# Mutating a nanobody against an NTF2 fold immunity protein

The starting design was a nanobody (VHH) of 126 residues, set against an NTF2 fold immunity protein from Microbulbifer. All structures and binding outcomes here came from computation, and none was measured. Residues are numbered sequentially along each chain, without an antibody numbering scheme.

Target sequence: MTTTIALLLLVSAPSFASECNRELAKEVGIKAIKSKFPNEHKEHKPFAVAADKQFWFVVPAVVGKYSRGGGAPEAVIEKKSCRVVRVSLAK

Starting nanobody: QVQLQESGGGLVQAGGSLRLSCAASGSISSSDDMGWYRQAPGKEREFVAGIFWGDPPVYADSVKGRFTISRDNAKNTVYLQMNSLKPEDTAVYYCAVLILTRSSSGRFIYGEDGYWGQGTQVTVSS

Backbone model:
């Protein structure tokens, strides 16, 4: 009498979303901007963070002057995963 | 909700110094962006200095090298050290929590929805 034992696969559940705060999003977003658009990173400091329910937005801190049109970098970070979902230049 | 209380304004002669303080209370974090604005009679409110989490402070060109913004997170207080004061620095100075919002054009701006203090008068006589 032989009994066959089914192989059990490991299951792991990631737990991440509670650590994607404003501070981490800014660090991640700035790194992504610097990597993809190093000149625009240098030219558009400092950066600020905005949010909606699903995303962090890392953008230049515009303080009472100019929109130069085009070239302003933006990083979008998903709050749920802390993943950078877009790095682009605004028009 | 956030409450901001400015202090340290007054009358000073040109070339003098003042230190403004802004004590913050309520729902405020050490990572909130904060700044100083000023408004002279008959003029639009203008940015003076800002402290942005994780970045160096930013100054308006008109005050760069003369004013220094700093923050004491333990006291939830932001300071503006104003040196080499000029008559054109005369204004009501406002402390603010800077809240970034998306405008109808899709650009991010600091909106009127931020929190502001009542203002403190700075008068620089010649």

CDR1 and CDR2 met a charged helix on the target. The nanobody's Ser31 hydrogen-bonded to Arg22 and Glu23 there, Trp53 lay against Glu23 and Lys26, and Asp33 and Asp55 formed salt bridges with Arg22 and Lys26, respectively.

The rest of the site was largely nonpolar. In CDR3, Leu100 and Phe108 covered target strands bearing Ala48, Val49, Ala50, Phe57 and Val59. The nanobody's Phe47, Phe52, Val58 and Tyr110 rested on target loops containing Pro46 and Ala61 to Val63.

## Thr31, Gln101, Asp103 and Asn113

The first variant put threonine in place of Ser31 in CDR1 and, in CDR3, glutamine in place of Thr101, aspartate in place of Ser103 and asparagine in place of Asp113. It scored level with the start and was not kept. Threonine retained serine's hydroxyl and its bonds to the target's Arg22 and Glu23. The other positions had no lasting target contact before or after.

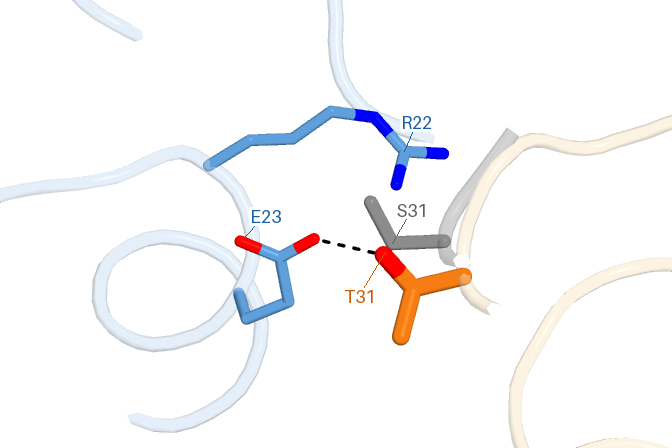
Threonine in place of Ser31 beside target Arg22 and Glu23, with the old side chain gray, the new one orange and target residues blue. Dashes in these pictures mark polar contacts in a single prediction; the text goes by what most predictions agree on, which may be fewer bonds.

## Methionine in place of Tyr110

This CDR3 mutation was predicted to diminish binding. Tyrosine had lain across the target's Ala61, Val62 and Val63, whereas the methionine variant could not be placed reliably. A flexible chain may support this loop less well than a flat ring.

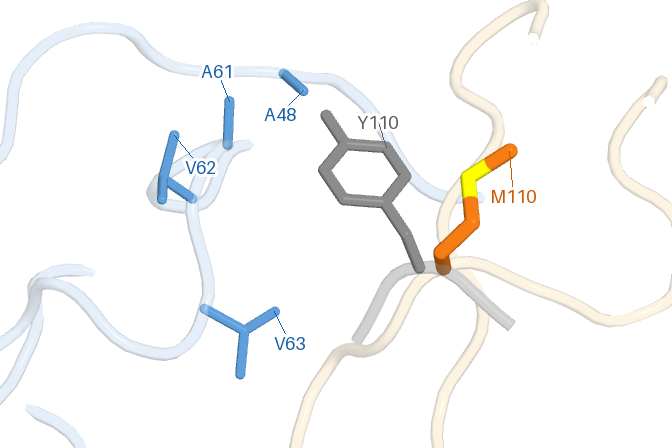
Methionine in place of Tyr110, with target Ala48, Ala61, Val62 and Val63.

## Threonine in place of Val58

This CDR2 variant scored above the start and became the running best. Threonine, similar to valine in shape but carrying a hydroxyl, stayed against the target's Pro46.

The contacts changed elsewhere. The nanobody's Phe47 moved from target Val63 to Val62, Phe108 reached target Glu74, and Tyr110 hydrogen-bonded to the backbone of target Ala61, while Asp55 lost a bond to the target backbone. The benefit may therefore have been indirect.

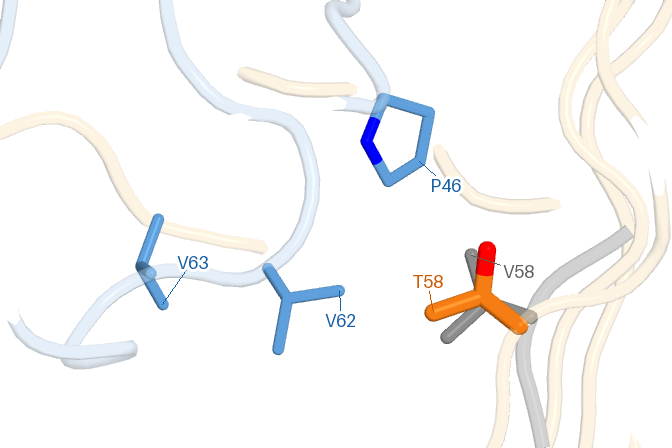
Threonine in place of Val58, with target Pro46, Val62 and Val63.

## Isoleucine in place of Leu100

This CDR3 mutation was computed to be unfavorable. Leucine had spanned the target's Ala48, Val49, Ala50 and Val59, but isoleucine reached only Ala50. New contacts from Arg102 to target Phe57 and from Tyr110 to the backbone of target Pro60 did not compensate. Isoleucine branches closer to the backbone, which probably suited this patch less well.

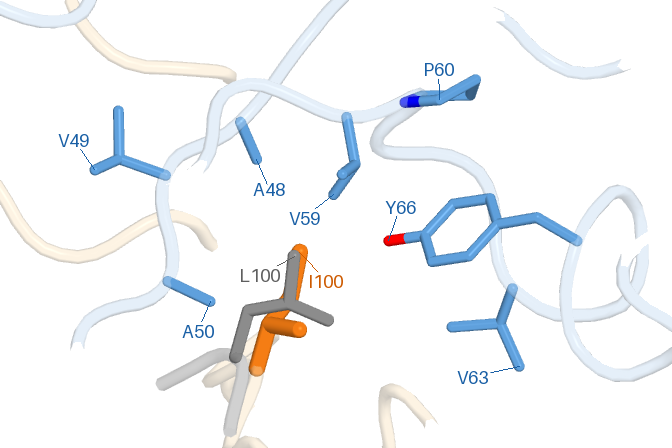
Isoleucine in place of Leu100, with target Ala48, Val49, Ala50 and Val59 among the residues drawn.

## Proline in place of Tyr110

Proline at this CDR3 position was inferior by the score. It touched the target's Ala61, Val62 and Val63, but could not supply tyrosine's hydrogen bond to Ala61. The nanobody shifted, its Tyr37 gaining a bond to the target's Val63 backbone while Ser31 lost hold of target Glu23. Together with methionine, this suggested that a nonpolar side chain alone was not enough here.

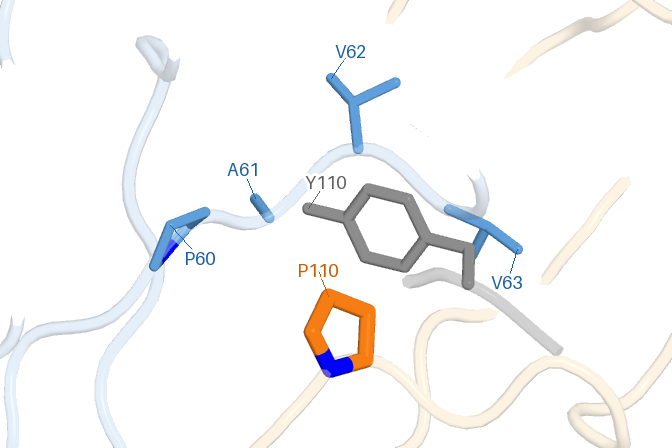
Proline in place of Tyr110 near target Pro60 to Val63, with the old binder laid onto the new pose.

## Glutamate in place of Asp33

This CDR1 variant scored far below the running best. Aspartate had formed a salt bridge with the target's Arg22, and glutamate left the complex without a dependable pose. The charge was unchanged, so the extra length was the likely problem.

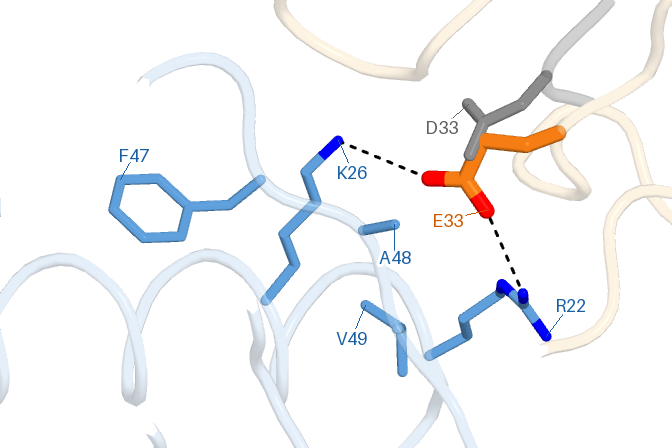
Glutamate in place of Asp33, with target Arg22, Lys26 and Phe47 to Val49.

## Phenylalanine in place of Leu100

Phenylalanine in this CDR3 slot made a much poorer predicted binder. Leucine's fit against the target strands gave way to an uncertain placement. With both a bulkier ring and an isomer faring worse, the patch appeared to select for shape as well as hydrophobicity.

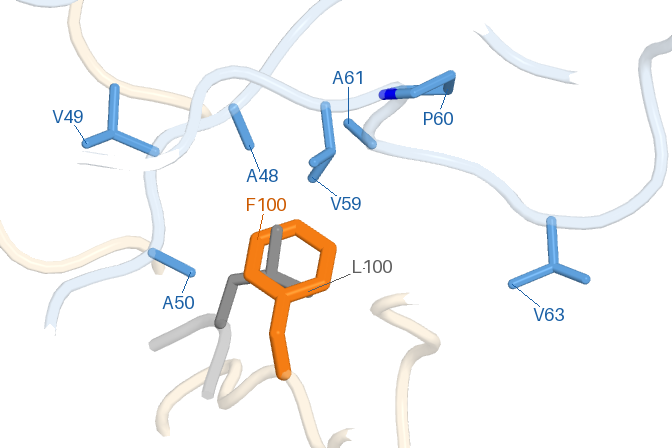
Phenylalanine in place of Leu100, with target Ala48, Val49, Ala50 and Val59 among its neighbors.

## Trp52, Ile100, Pro101 and Lys108

This variant combined tryptophan in place of Phe52 in CDR2 with isoleucine in place of Leu100, proline in place of Thr101 and lysine in place of Phe108 in CDR3. It was predicted to diminish binding sharply, and no credible pose emerged.

Phe52 had covered the target's Pro46, Ala61 and Val62, Thr101 had grazed target Ala50, and Leu100 and Phe108 had covered the strands. A lysine charge on that nonpolar surface could be costly, and isoleucine had already fared worse alone, but the large drop could not be assigned to any one mutation.

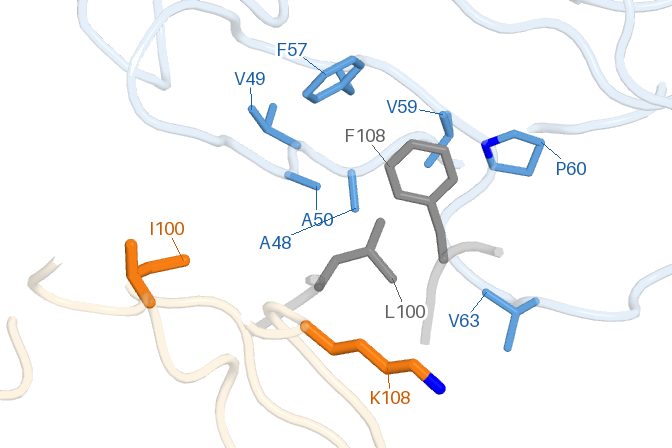
Isoleucine in place of Leu100 and lysine in place of Phe108 near target Ala50, Phe57 and Val59, with the variant laid onto the earlier pose.

## Alanine in place of Asp33

This CDR1 mutation was computed to be strongly unfavorable. Alanine removed the carboxylate that had paired with the target's Arg22, and the pose became uncertain. Set beside glutamate, it suggested that both aspartate's polar group and its length mattered.

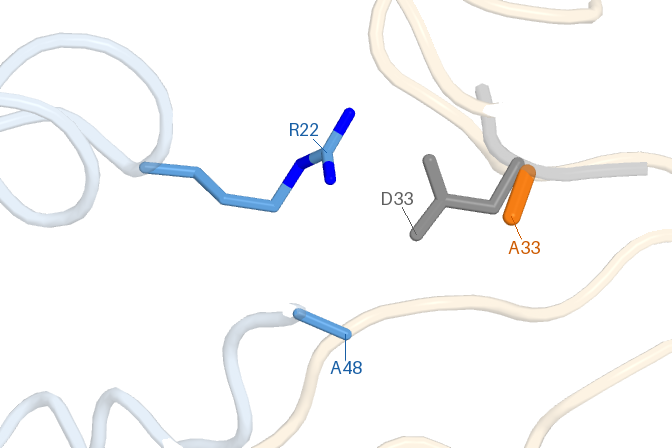
Alanine in place of Asp33 near target Arg22 and Ala48, with the variant laid onto the earlier pose.

## Tryptophan in place of Phe108

This CDR3 mutation was predicted to boost binding and was carried forward. Tryptophan still covered the target's Ala50, Phe57 and Val59, and its ring NH could hydrogen-bond to Glu74, which phenylalanine had only leaned on. The nanobody's Arg102 also gained a salt bridge with Glu74, although Leu100 lost target Val49 and Val59. The new polar contacts at the edge of the nonpolar patch plausibly helped.

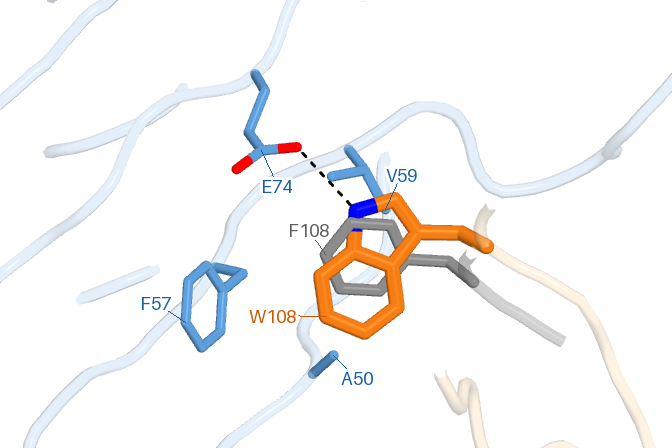
Tryptophan in place of Phe108, with target Ala50, Phe57, Val59 and Glu74.

## Glu55, Ser101, Tyr108 and Phe109

Next came glutamate in place of Asp55 in CDR2, together with serine in place of Thr101, tyrosine in place of Trp108 and phenylalanine in place of Ile109 in CDR3. The combination was superior by the score and became the running best.

Tyrosine preserved tryptophan's contacts, including the bond to target Glu74. Glu55 stayed on target Pro46 and traded the Lys26 salt bridge for a bond to the backbone of target Phe47. Ser101 and Phe109 only brushed the target. As the pose shifted, Trp53 reached target Glu27, Leu100 regained target Val49, and Tyr110 let go of target Ala61. No single mutation could be credited.

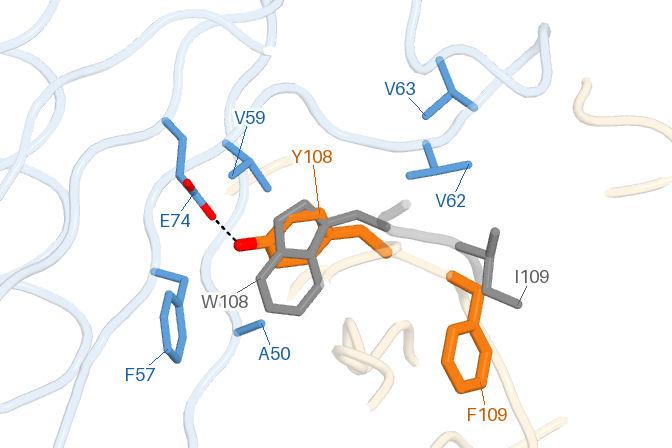
Tyrosine in place of Trp108 and phenylalanine in place of Ile109, with target Ala50, Phe57, Val59, Val62, Val63 and Glu74.

## Isoleucine in place of Asp33

This CDR1 variant was far inferior by the score. In the running best, Asp33 now only skimmed the target's Arg22 and Ala48. Isoleucine settled against target Ala61 in a shifted pose, with Ser31 parted from target Glu23 and the nanobody's Phe47 from target Val63. Aspartate thus seemed to matter even without its salt bridge, perhaps by helping to position CDR1.

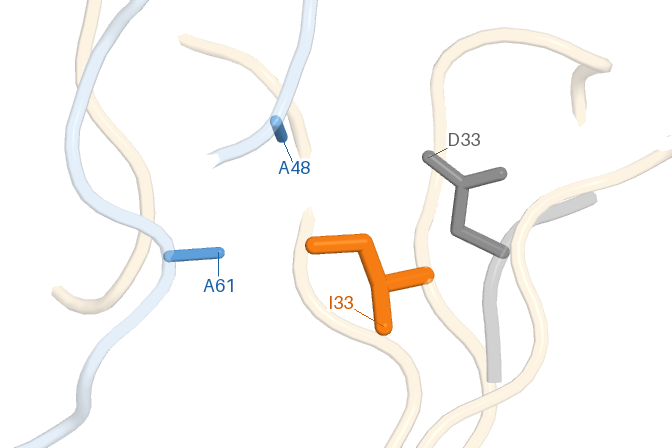
Isoleucine in place of Asp33 near target Ala48 and Ala61, with the old binder laid onto the new pose.

## Glutamate in place of Asp33, in the Glu55 background

Tried on the updated running best, glutamate again gave a poorer predicted binder. Where aspartate had made only glancing contact, it formed a salt bridge with the target's Lys26. The pose moved, and Tyr110 regained its bond to target Ala61 while losing Val62. These contacts did not explain the decline, but they showed that an added salt bridge need not improve a design.

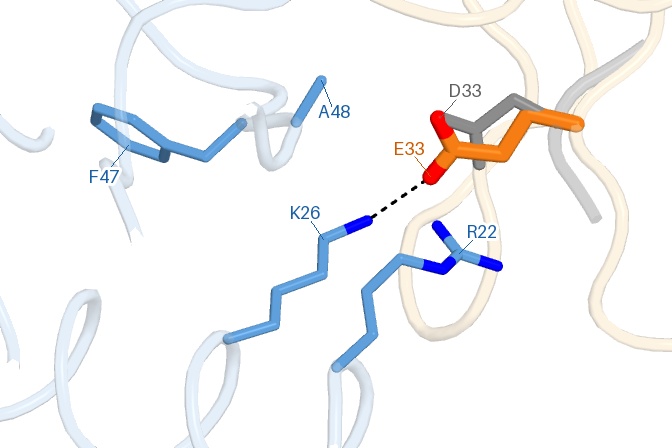
Glutamate in place of Asp33, with target Arg22, Lys26, Phe47 and Ala48.

## Histidine in place of Tyr108

This CDR3 variant scored about even with the running best and was not adopted. The smaller ring kept target Val59 but gave up Ala50, Phe57 and the bond to Glu74. Tyr110's renewed bond to target Ala61 may have offset the loss. Either way, hydrogen bonding from position 108 to Glu74 appeared dispensable.

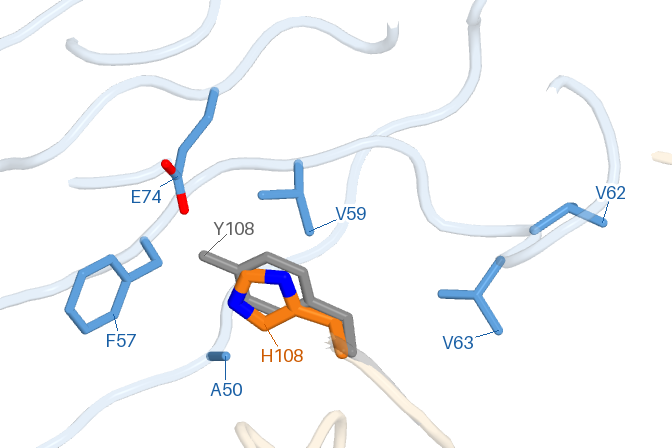
Histidine in place of Tyr108, with target Ala50, Phe57, Val59 and Glu74 among the residues drawn.

## Aspartate in place of Arg107

This charge reversal in CDR3 was computed to be roughly neutral and was not kept. Arginine had bonded to the backbone of target Lys91 in the starting design, but by now had no persistent contact. Aspartate merely grazed target Arg68, so the position probably contributed little with either charge.

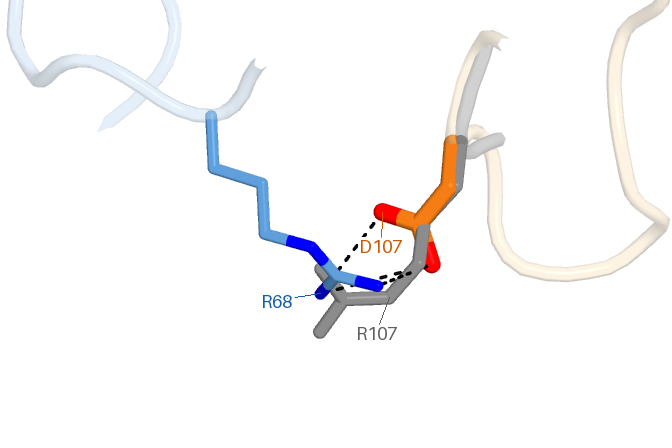
Aspartate in place of Arg107, with target Arg68.

## Asparagine in place of Ser29

This CDR1 mutation was computed to be favorable and was retained. Neither side chain had steady contact with the target. The pose shifted so that Tyr108 leaned on target Glu74, Tyr110 bonded to target Ala61, and the nanobody's Phe47 moved to target Val62, while Trp53 left target Glu27. Similar changes had accompanied glutamate at position 33, so the contacts did not explain the gain.

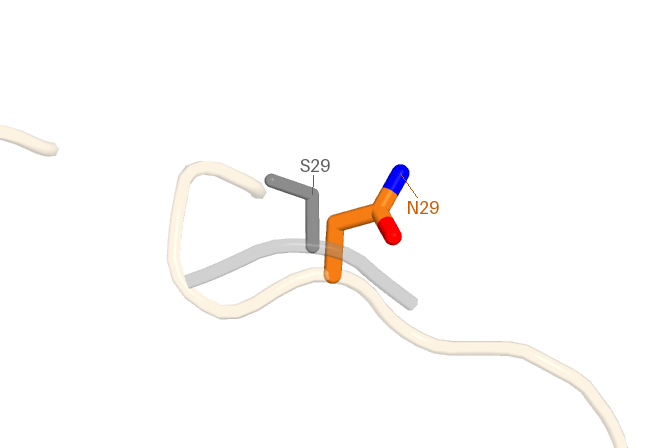
Asparagine in place of Ser29, with no target residue near enough to be drawn.

## The resulting design

The Asn29 variant was the best overall, a far better predicted binder than the start, with a confidently modelled interface. It carried Asn29, Glu55, Thr58, Ser101, Tyr108 and Phe109.

Final nanobody: QVQLQESGGGLVQAGGSLRLSCAASGSINSSDDMGWYRQAPGKEREFVAGIFWGEPPTYADSVKGRFTISRDNAKNTVYLQMNSLKPEDTAVYYCAVLILSRSSSGRYFYGEDGYWGQGTQVTVSS

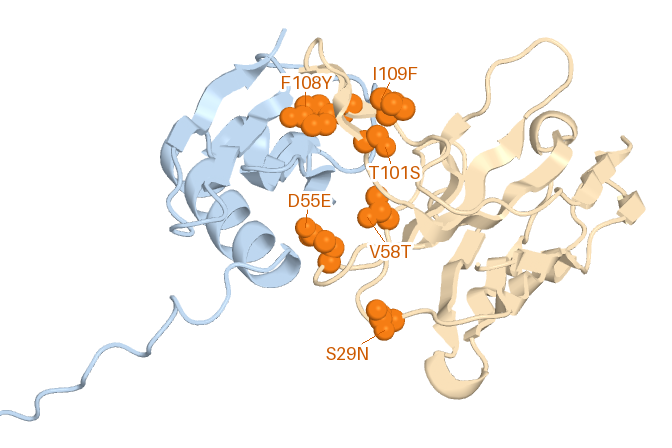
The final complex, with the target pale blue, the nanobody pale orange and side chains that differ from the start as orange spheres.

## What this target wants from a binder

On the target's nonpolar strands, the predictions favored leucine at nanobody position 100 and an aromatic ring at 108. Tryptophan outscored phenylalanine there, tyrosine was part of the best design, and histidine was tolerated. On the target's loops, they favored tyrosine at 110 and threonine at 58, alongside Phe47 and Phe52.

At the charged helix, the final model used Ser31 and Trp53 against target Arg22, Glu23 and Lys26, with Glu55 forming a salt bridge to Lys26. Across the site, the nanobody's Arg102 paired with target Glu74, though close to the like charge of Arg86. Asparagine was favored at 29 without touching the target, while position 107 accepted either charge.

The predictions argued against isoleucine or phenylalanine at 100 and methionine or proline at 110. Most consistently, they favored keeping Asp33: longer, smaller and nonpolar replacements all scored below it, even though it made no firm target contact in the final model.